Researcher: The binder covers a surface of phosphoribosyl-AMP cyclohydrolase where a charged helix lies beside strands bearing hydrophobic side chains.

The target sequence is: MDKTIDDIDFEKSGGLVPVIVQDANTKEVLTLAYSNRESLELAKKTRKSWFYSRSRNKLWMKGEESGNTQEIKEILVDCDSDAIIYLVEPSGPACHTGERVCFHNELK

The starting antibody Fv is: VH: QVQLVQSGAEVKKPGASVKVSCKAFGYILSDYDMHWVRQAPGQGLEWVGWIFKSNGVTKYAQKFQGRVTMTRDTSISTAYMELSRLRSDDTAVYYCARDSDNEEYFIMDVWGQGTMVTVSS VL: DIQMTQSPSSVSASVGDRVTIACRASQDISNYLNWYQQRPGKAPQLLIYAADNLQSGVPSRFSGSGSGTDFTLTINSLQPEDFATYYCQQDRTLPLTFGGGTKLEIK

Here is the predicted structure of the unmutated complex.
């Protein structure tokens, strides 16, 4: 059944849920970030990738300064309601290093 | 009863700044987003910007970017819009409008009475 | 930015008439469209949200329809208090944008 923001289990990880950002067309995993309830509310309402930064203790939107924003086409919730996928159309690189995806280094 | 009460009319010279206040009654300011909308004399409605219910996230229409700042003081239930480097075409009635507590839509369900700002040399 | 085009810019009508007002978006906005009424000298008031949902307290003679790019506000059996200016407004994306307005005048 469809889920609502109220169904999301933020308590499991201290008020945050992991968010996988995936390219809606290529299906590549672009990055992993975290959201609290407020950043998820912003994401749903604005259809932009919003997150919460633990280290900065603040809400942030991908591409707010760079212009490399991510238009959310769909938000998916896992079975246990403790992880989320943003299916996005990116307008530029997802990684702060300039790479298209953040997962571009191999563990050996 | 939910109500937004704005500060009084202002007369300013070009190049000055104006700060309009919007006091909320009957609800907790930090539970709802706020919009600001203006209307020049005899003209239509123009969205100025929006401030999210927490943490000061804002978005502004491009024409106001760099000249407008929206803030809130939740301790006195008051939202503010400050517009700098005023010019004659900024003459308008400025409205604050509460966004509903809706997760998907931007719905301006309660409006202030408006504040006339006149910019003349 | 999404431009909203409203027509007609004005209409004259009599009490009891049925009036329709059109609103067109420059791109598909699904059902993300609101309607406001503004009486002379007053702040706007919400009439309809999400294209066809009547706000609490708004008379049932008001109705909205449409999706995508073409939307209509209908007022059945006009009352004296309905002579005002009407605005559509898209809320699909920021910045929020309004139509140019339709002034409804008494004939």
């Amino acid at each position: 059944m469809d889920k609502t923001i109220d169904d999301i289990d933020f308590e499991k990880s201290g008020g945050l849920v992991p968010v996988i950002v995936q390219d809606a067309n290529t299906k590549e995993v672009l990055t992993l970030a975290y959201s609290n309830r407020e950043s998820l509310e912003l994401a749903k309402k604005t259809r932009k990738s919003w997150f919460y930064s633990r280290s900065r203790n603040k809400l942030w939107m991908k591409g707010e300064e760079s212009g490399n924003t991510q238009e959310i086409k769909e938000i998916l919730v896992d079975c246990d309601s403790d992880a989320i996928i943003y299916l996005v159309e990116p307008s530029g690189p997802a990684c702060h290093t300039g790479e298209r995806v953040c997962f571009h280094n191999e563990l050996k | 009863q939910v109500q937004l009460v704005q500060s009084g009319a202002e007369v300013k010279k070009p190049g000055a700044s104006v700060k309009v206040s919007c006091k909320a009654f009957g609800y907790i300011l930090s539970d709802y987003d706020m919009h600001w909308v203006r209307q020049a004399p005899g003209q239509g409605l123009e969205w100025v910007g929006w401030i999210f219910k927490s943490n000061g996230v804002t978005k502004y229409a491009q024409k106001f970017q760099g000249r407008v700042t929206m803030t809130r003081d939740t301790s006195i239930s008051t939202a503010y819009m400050e517009l700098s480097r005023l010019r004659s075409d900024d003459t308008a009635v400025y409205y604050c409008a509460r966004d509903s507590d809706n997760e998907e839509y931007f719905i301006m369900d309660v409006w202030g009475q408006g504040t006339m700002v006149t910019v003349s040399s | 930015d999404i431009q909203m085009t409203q027509s007609p810019s004005s209409v004259s009508a009599s009490v009891g008439d049925r009036v329709t007002i059109a609103c067109r978006a420059s791109q598909d906005i699904s059902n993300y469209l609101n309607w406001y009424q503004q009486r002379p000298g007053k702040a706007p008031q919400l009439l309809i949200y999400a294209a066809d949902n009547l706000q609490s307290g708004v008379p049932s003679r008001f109705s909205g329809s449409g999706s995508g790019t073409d939307f209509t506000l209908t007022i059945n059996s006009l009352q004296p208090e309905d002579f005002a200016t009407y605005y559509c407004q898209q809320d699909r994306t920021l910045p929020l944008t309004f139509g140019g307005g339709t002034k409804l005048e008494i004939k």

Modeller: The structures and outcomes here are all computed, with nothing measured in a lab. Residues are numbered sequentially along each chain, without an antibody numbering scheme. Each design edits the incumbent, the best so far, and is compared with it.

Researcher: Heavy-chain Asp33, in CDR-H1, forms a salt bridge with target Lys45 on the helix. What does Asp33Ser do?

Modeller: It is predicted to be tolerated, and the starting design remains the incumbent. Serine makes no lasting contact, while heavy-chain Glu104 gains a backbone hydrogen bond to target Arg47. The bridge appears dispensable.

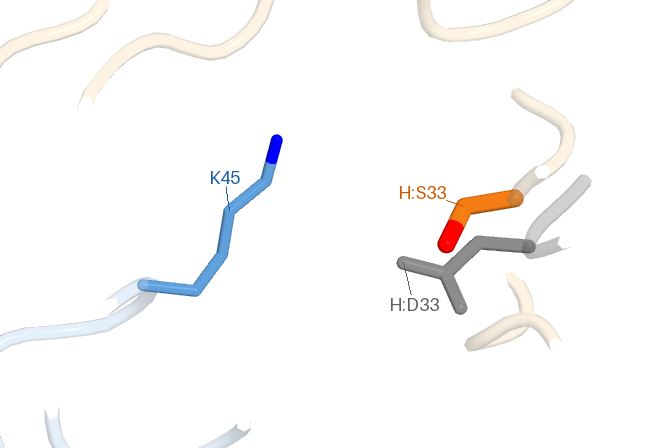
Heavy-chain Asp33Ser is shown near target Lys45, with the old side chain gray, the new one orange and the target blue. Only one of the repeated predictions is pictured each time, with dashes for its possible hydrogen bonds; the discussion ignores those that don't recur across predictions.

Researcher: In CDR-H2, heavy-chain Lys53 pairs with Glu41 on the target helix. How does Lys53Asn fare?

Modeller: It comes out far behind in the prediction. No reliable pose emerges, but a shorter, neutral side chain presumably cannot replace that charge pair.

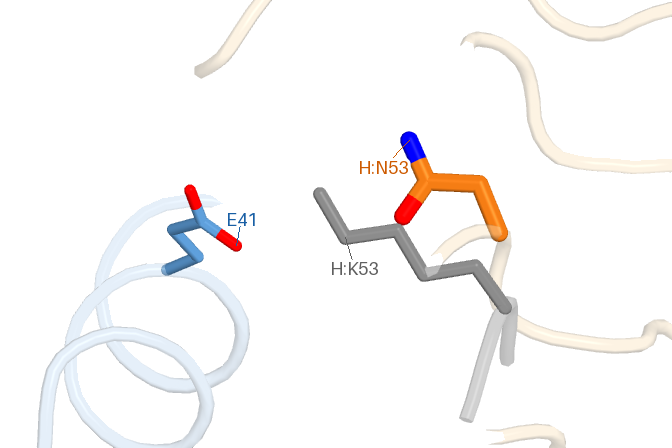
Heavy-chain Lys53Asn is shown with target Glu41.

Researcher: Heavy-chain Ser54 and Asn55 hydrogen-bond to target Glu38, and the asparagine also rests against target Leu59. What about Ser54Lys + Asn55His?

Modeller: The design is about level in silico, so the incumbent stays. Lysine finds no stable partner, and histidine lies against target Glu38 and Leu59. Packing may make up for the lost hydrogen bonds.

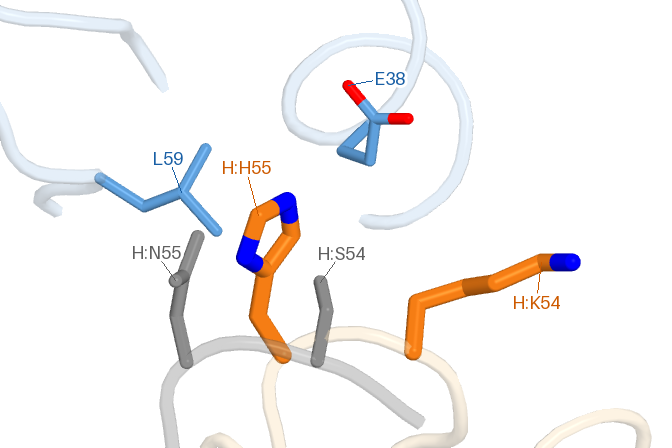
Heavy-chain Ser54Lys + Asn55His is shown with target Glu38 and Leu59.

Researcher: In CDR-H3, heavy-chain Glu103 touches target Ile5, bridges to target Lys44 and sits near target Asp6. Heavy-chain Glu104 only grazes target Lys45 and Arg47. What follows from Glu103Pro + Glu104Asp?

Modeller: This design is predicted to bind more tightly and becomes the incumbent. Proline rests on target Lys44 and shares a backbone-to-backbone hydrogen bond with target Lys45, while aspartate takes over the Lys44 bridge. Light-chain Tyr32 also gains a hydrogen bond to target Arg47. Keeping the bridge while easing repulsion from target Asp6 may help, though neither edit can be credited alone.

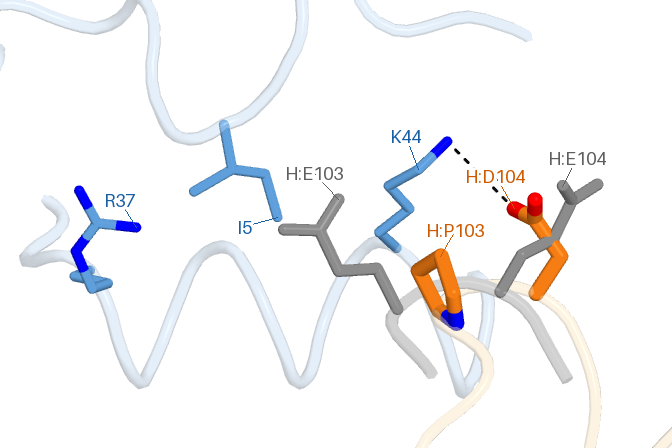
Heavy-chain Glu103Pro + Glu104Asp is shown with target Ile5, Arg37 and Lys44.

Researcher: Heavy-chain Asp101, in the same loop, has no consistent target contact. What happens with Asp101Asn?

Modeller: It outperforms the incumbent in silico and is carried forward. Asparagine just brushes target Lys45, and the hydrogen bonds from heavy-chain Ser54 and Pro103 disappear, so the contacts do not explain the gain. Removing a charge from an acidic loop might help.

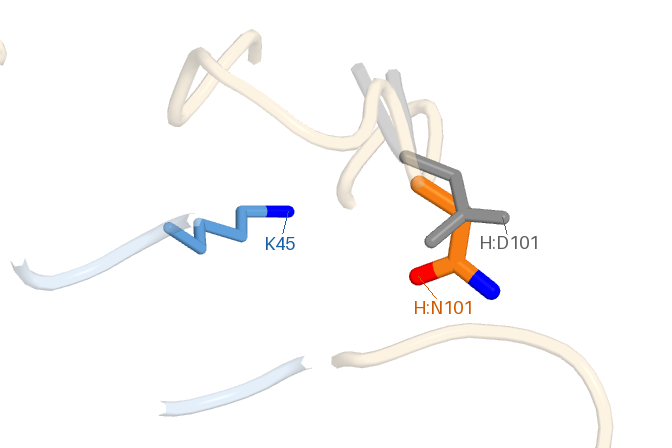
Heavy-chain Asp101Asn is shown with target Lys45.

Researcher: Heavy-chain Phe52, in CDR-H2, nestles against target Glu38, Leu42 and Leu59, spanning helix and strand. And Phe52Asp?

Modeller: That is predicted to be severely damaging. The binder cannot be placed with confidence, but a small charged group probably suits those leucines much less than an aromatic ring does.

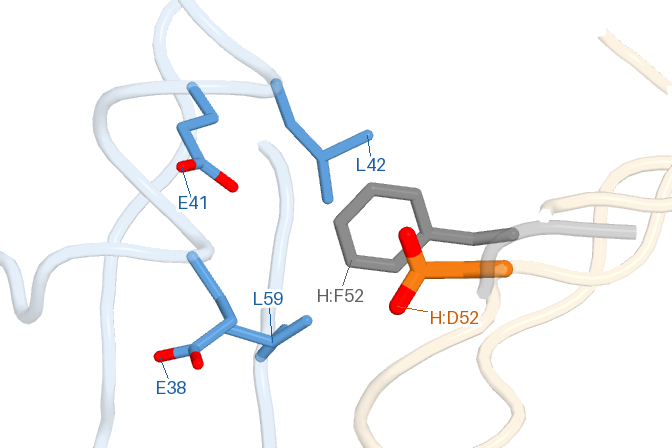
Heavy-chain Phe52Asp is shown with target Glu38, Glu41, Leu42 and Leu59.

Researcher: Heavy-chain Phe52Val + Asp104Met replaces that same ring along with the aspartate paired with target Lys44. Where does it land?

Modeller: Far behind in the prediction, again without a dependable pose. Valine may be too small to fill the ring's place, and methionine cannot form a salt bridge, but their effects cannot be separated.

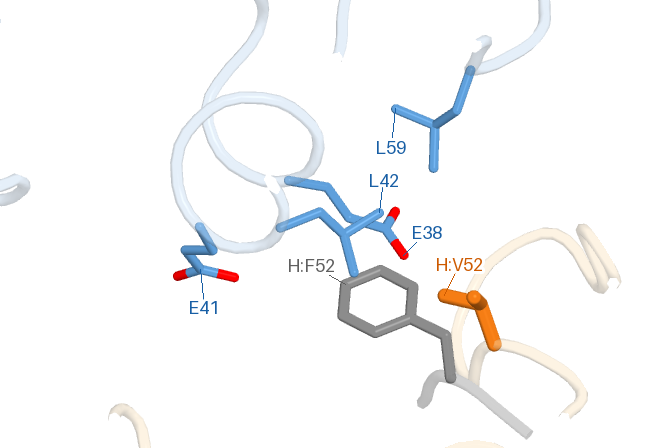
Heavy-chain Phe52Val is shown with target Glu38, Glu41, Leu42 and Leu59.

Researcher: Heavy-chain Asn102, in CDR-H3, has a backbone hydrogen bond with target Lys45. What does Asn102Glu give?

Modeller: The design is predicted to bind much more weakly. Glutamate holds no contact, and the pose shifts, losing some CDR-H2 packing against target Leu42 and Leu59 despite new contacts elsewhere. Local fit seems to matter more than offering the lysine another negative charge.

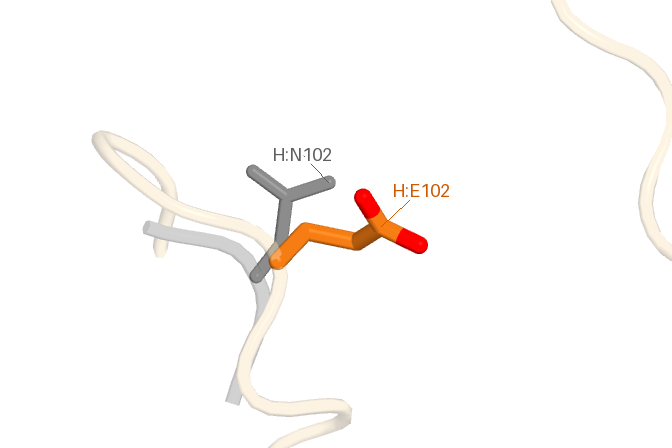
Heavy-chain Asn102Glu is shown with the old binder laid onto the new pose.

Researcher: Heavy-chain Lys53 bridges to target Glu41, and heavy-chain Pro103 lies against target Lys44. How about Lys53Gly + Pro103Leu?

Modeller: It underperforms by a wide margin in silico. Leucine reaches target Glu41, Lys44 and Lys45, but glycine has no lasting contact, and CDR-H2 loses some packing on target Glu38, Leu42 and Leu59. The missing bridge is a plausible cause, although leucine may contribute.

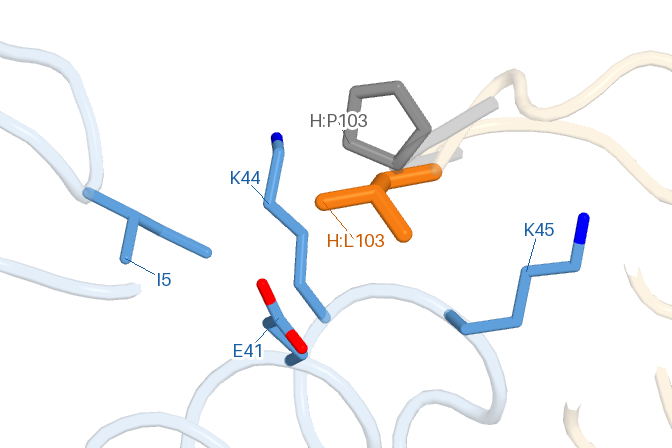
Heavy-chain Pro103Leu is shown with target Ile5, Glu41, Lys44 and Lys45.

Researcher: What if heavy-chain Lys53Glu alone changes the partner of target Glu41?

Modeller: It is predicted to bind far more weakly. The bridge disappears, as do contacts between heavy-chain Phe52 and target Glu38 and between heavy-chain Val57 and target Leu59. The acidic end of the helix likely repels glutamate.

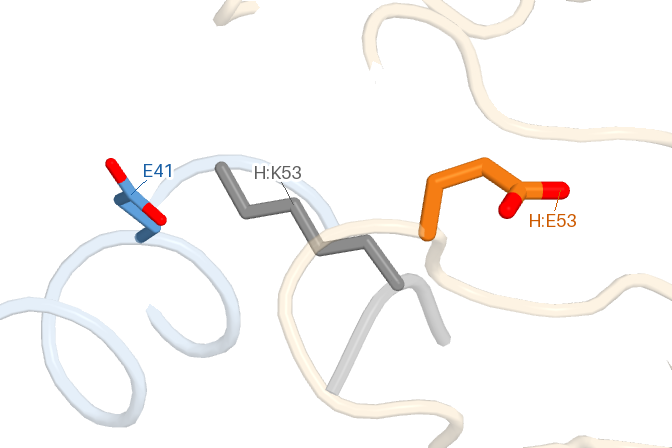
Heavy-chain Lys53Glu is shown with target Glu41.

Researcher: Heavy-chain Lys53Arg + Asp99Tyr alters that position and a CDR-H3 aspartate that bridges to target Lys45. What is the result?

Modeller: The pair is predicted to be highly damaging, and the pose is uncertain. Arginine keeps the charge but may fit differently, while tyrosine removes a charged partner for target Lys45. Either edit could be responsible.

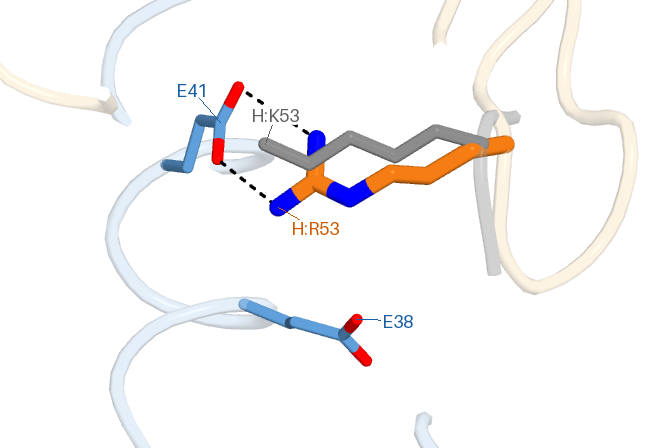
Heavy-chain Lys53Arg is shown with target Glu38 and Glu41.

Researcher: Heavy-chain Asn101 skims target Lys45. How does Asn101Trp compare?

Modeller: It comes out behind in the prediction, so asparagine stays. Tryptophan finds no settled contact, although heavy-chain Val57 and Pro103 gain some. The contacts leave the loss unexplained; perhaps the loop accommodates bulk poorly.

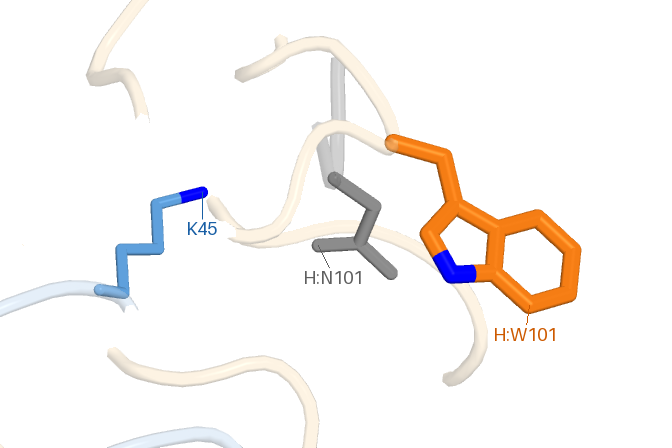
Heavy-chain Asn101Trp is shown with target Lys45.

Researcher: Light-chain Tyr32, in CDR-L1, lies against and hydrogen-bonds to Arg47 in a target loop. What about Tyr32Glu?

Modeller: That design underperforms in silico. Glutamate forms no stable pair with the arginine, the pose moves, and heavy-chain Asp99 loses its bridge to target Lys45. The ring probably provides a supporting surface that opposite charge alone cannot replace.

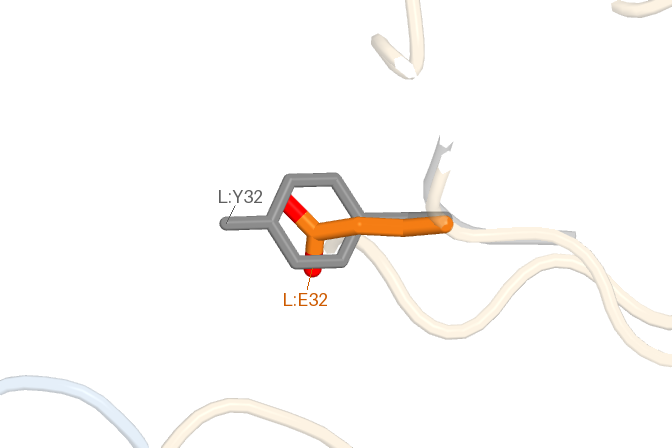
Light-chain Tyr32Glu is shown with the old binder laid onto the new pose.

Researcher: Heavy-chain Asp104 pairs with target Lys44. What does Asp104Pro do?

Modeller: The prediction puts it far behind the incumbent. Proline still touches the lysine, but the bridge is gone, and heavy-chain Asn102 and Tyr105 lose their backbone hydrogen bonds with target Lys45. Both the lost charge and a constrained backbone may be involved.

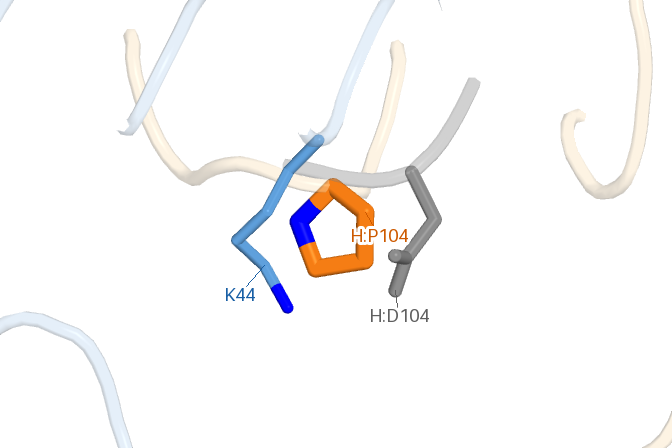
Heavy-chain Asp104Pro is shown with target Lys44.

Researcher: In the incumbent's CDR-H2, heavy-chain Asn55 rests against target Leu59. How does Asn55Phe fare?

Modeller: It is predicted to be advantageous and is carried forward. The ring contacts target Glu38, Tyr52 and Leu59, probably extending hydrophobic packing across the strands. Heavy-chain Asp33 loses its bridge to target Lys45, consistent with its earlier tolerance of serine.

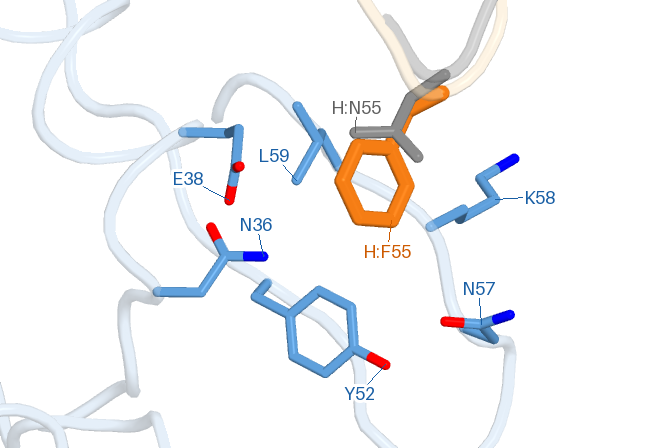
Heavy-chain Asn55Phe is shown with target residues including Glu38, Tyr52 and Leu59.

Researcher: Which design is best overall?

Modeller: The one carrying heavy-chain Asn55Phe + Asp101Asn + Glu103Pro + Glu104Asp, with the light chain unchanged. It comes out far ahead of the start in the prediction, with a confidently modelled interface.

Its sequence is: VH: QVQLVQSGAEVKKPGASVKVSCKAFGYILSDYDMHWVRQAPGQGLEWVGWIFKSFGVTKYAQKFQGRVTMTRDTSISTAYMELSRLRSDDTAVYYCARDSNNPDYFIMDVWGQGTMVTVSS VL: DIQMTQSPSSVSASVGDRVTIACRASQDISNYLNWYQQRPGKAPQLLIYAADNLQSGVPSRFSGSGSGTDFTLTINSLQPEDFATYYCQQDRTLPLTFGGGTKLEIK

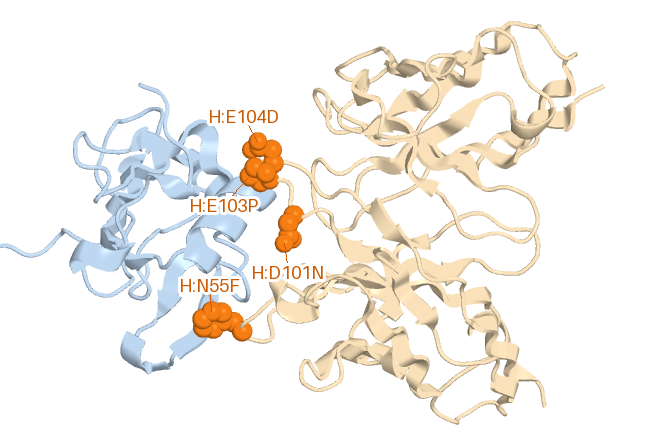
The final complex is shown with the target pale blue, the binder pale orange and the side chains that differ from the start as orange spheres.

Researcher: What does this target want from a binder?

Modeller: The predictions favor aromatic rings at heavy-chain 52 and 55, covering target Leu42, Tyr52 and Leu59, with heavy-chain Trp50 and Val57 packing alongside. Along the helix they favor matched charges: heavy-chain Lys53 with target Glu41, and heavy-chain Asp104 with target Lys44. Heavy-chain Asp99 pairs with target Lys45, though no edit isolates its contribution.

In CDR-H3 they favor small, neutral asparagines at heavy-chain 101 and 102, and proline at 103 together with aspartate at 104, in a loop that makes backbone hydrogen bonds with target Lys45. At light-chain 32, they prefer tyrosine against target Arg47.

They disfavor acids at heavy-chain 52, 53, 101 and 102 or light-chain 32, tryptophan at heavy-chain 101, proline at heavy-chain 104, and giving up heavy-chain Lys53. An opposite charge nearby appears to help only where the side chain can reach its partner without disturbing the surrounding fit.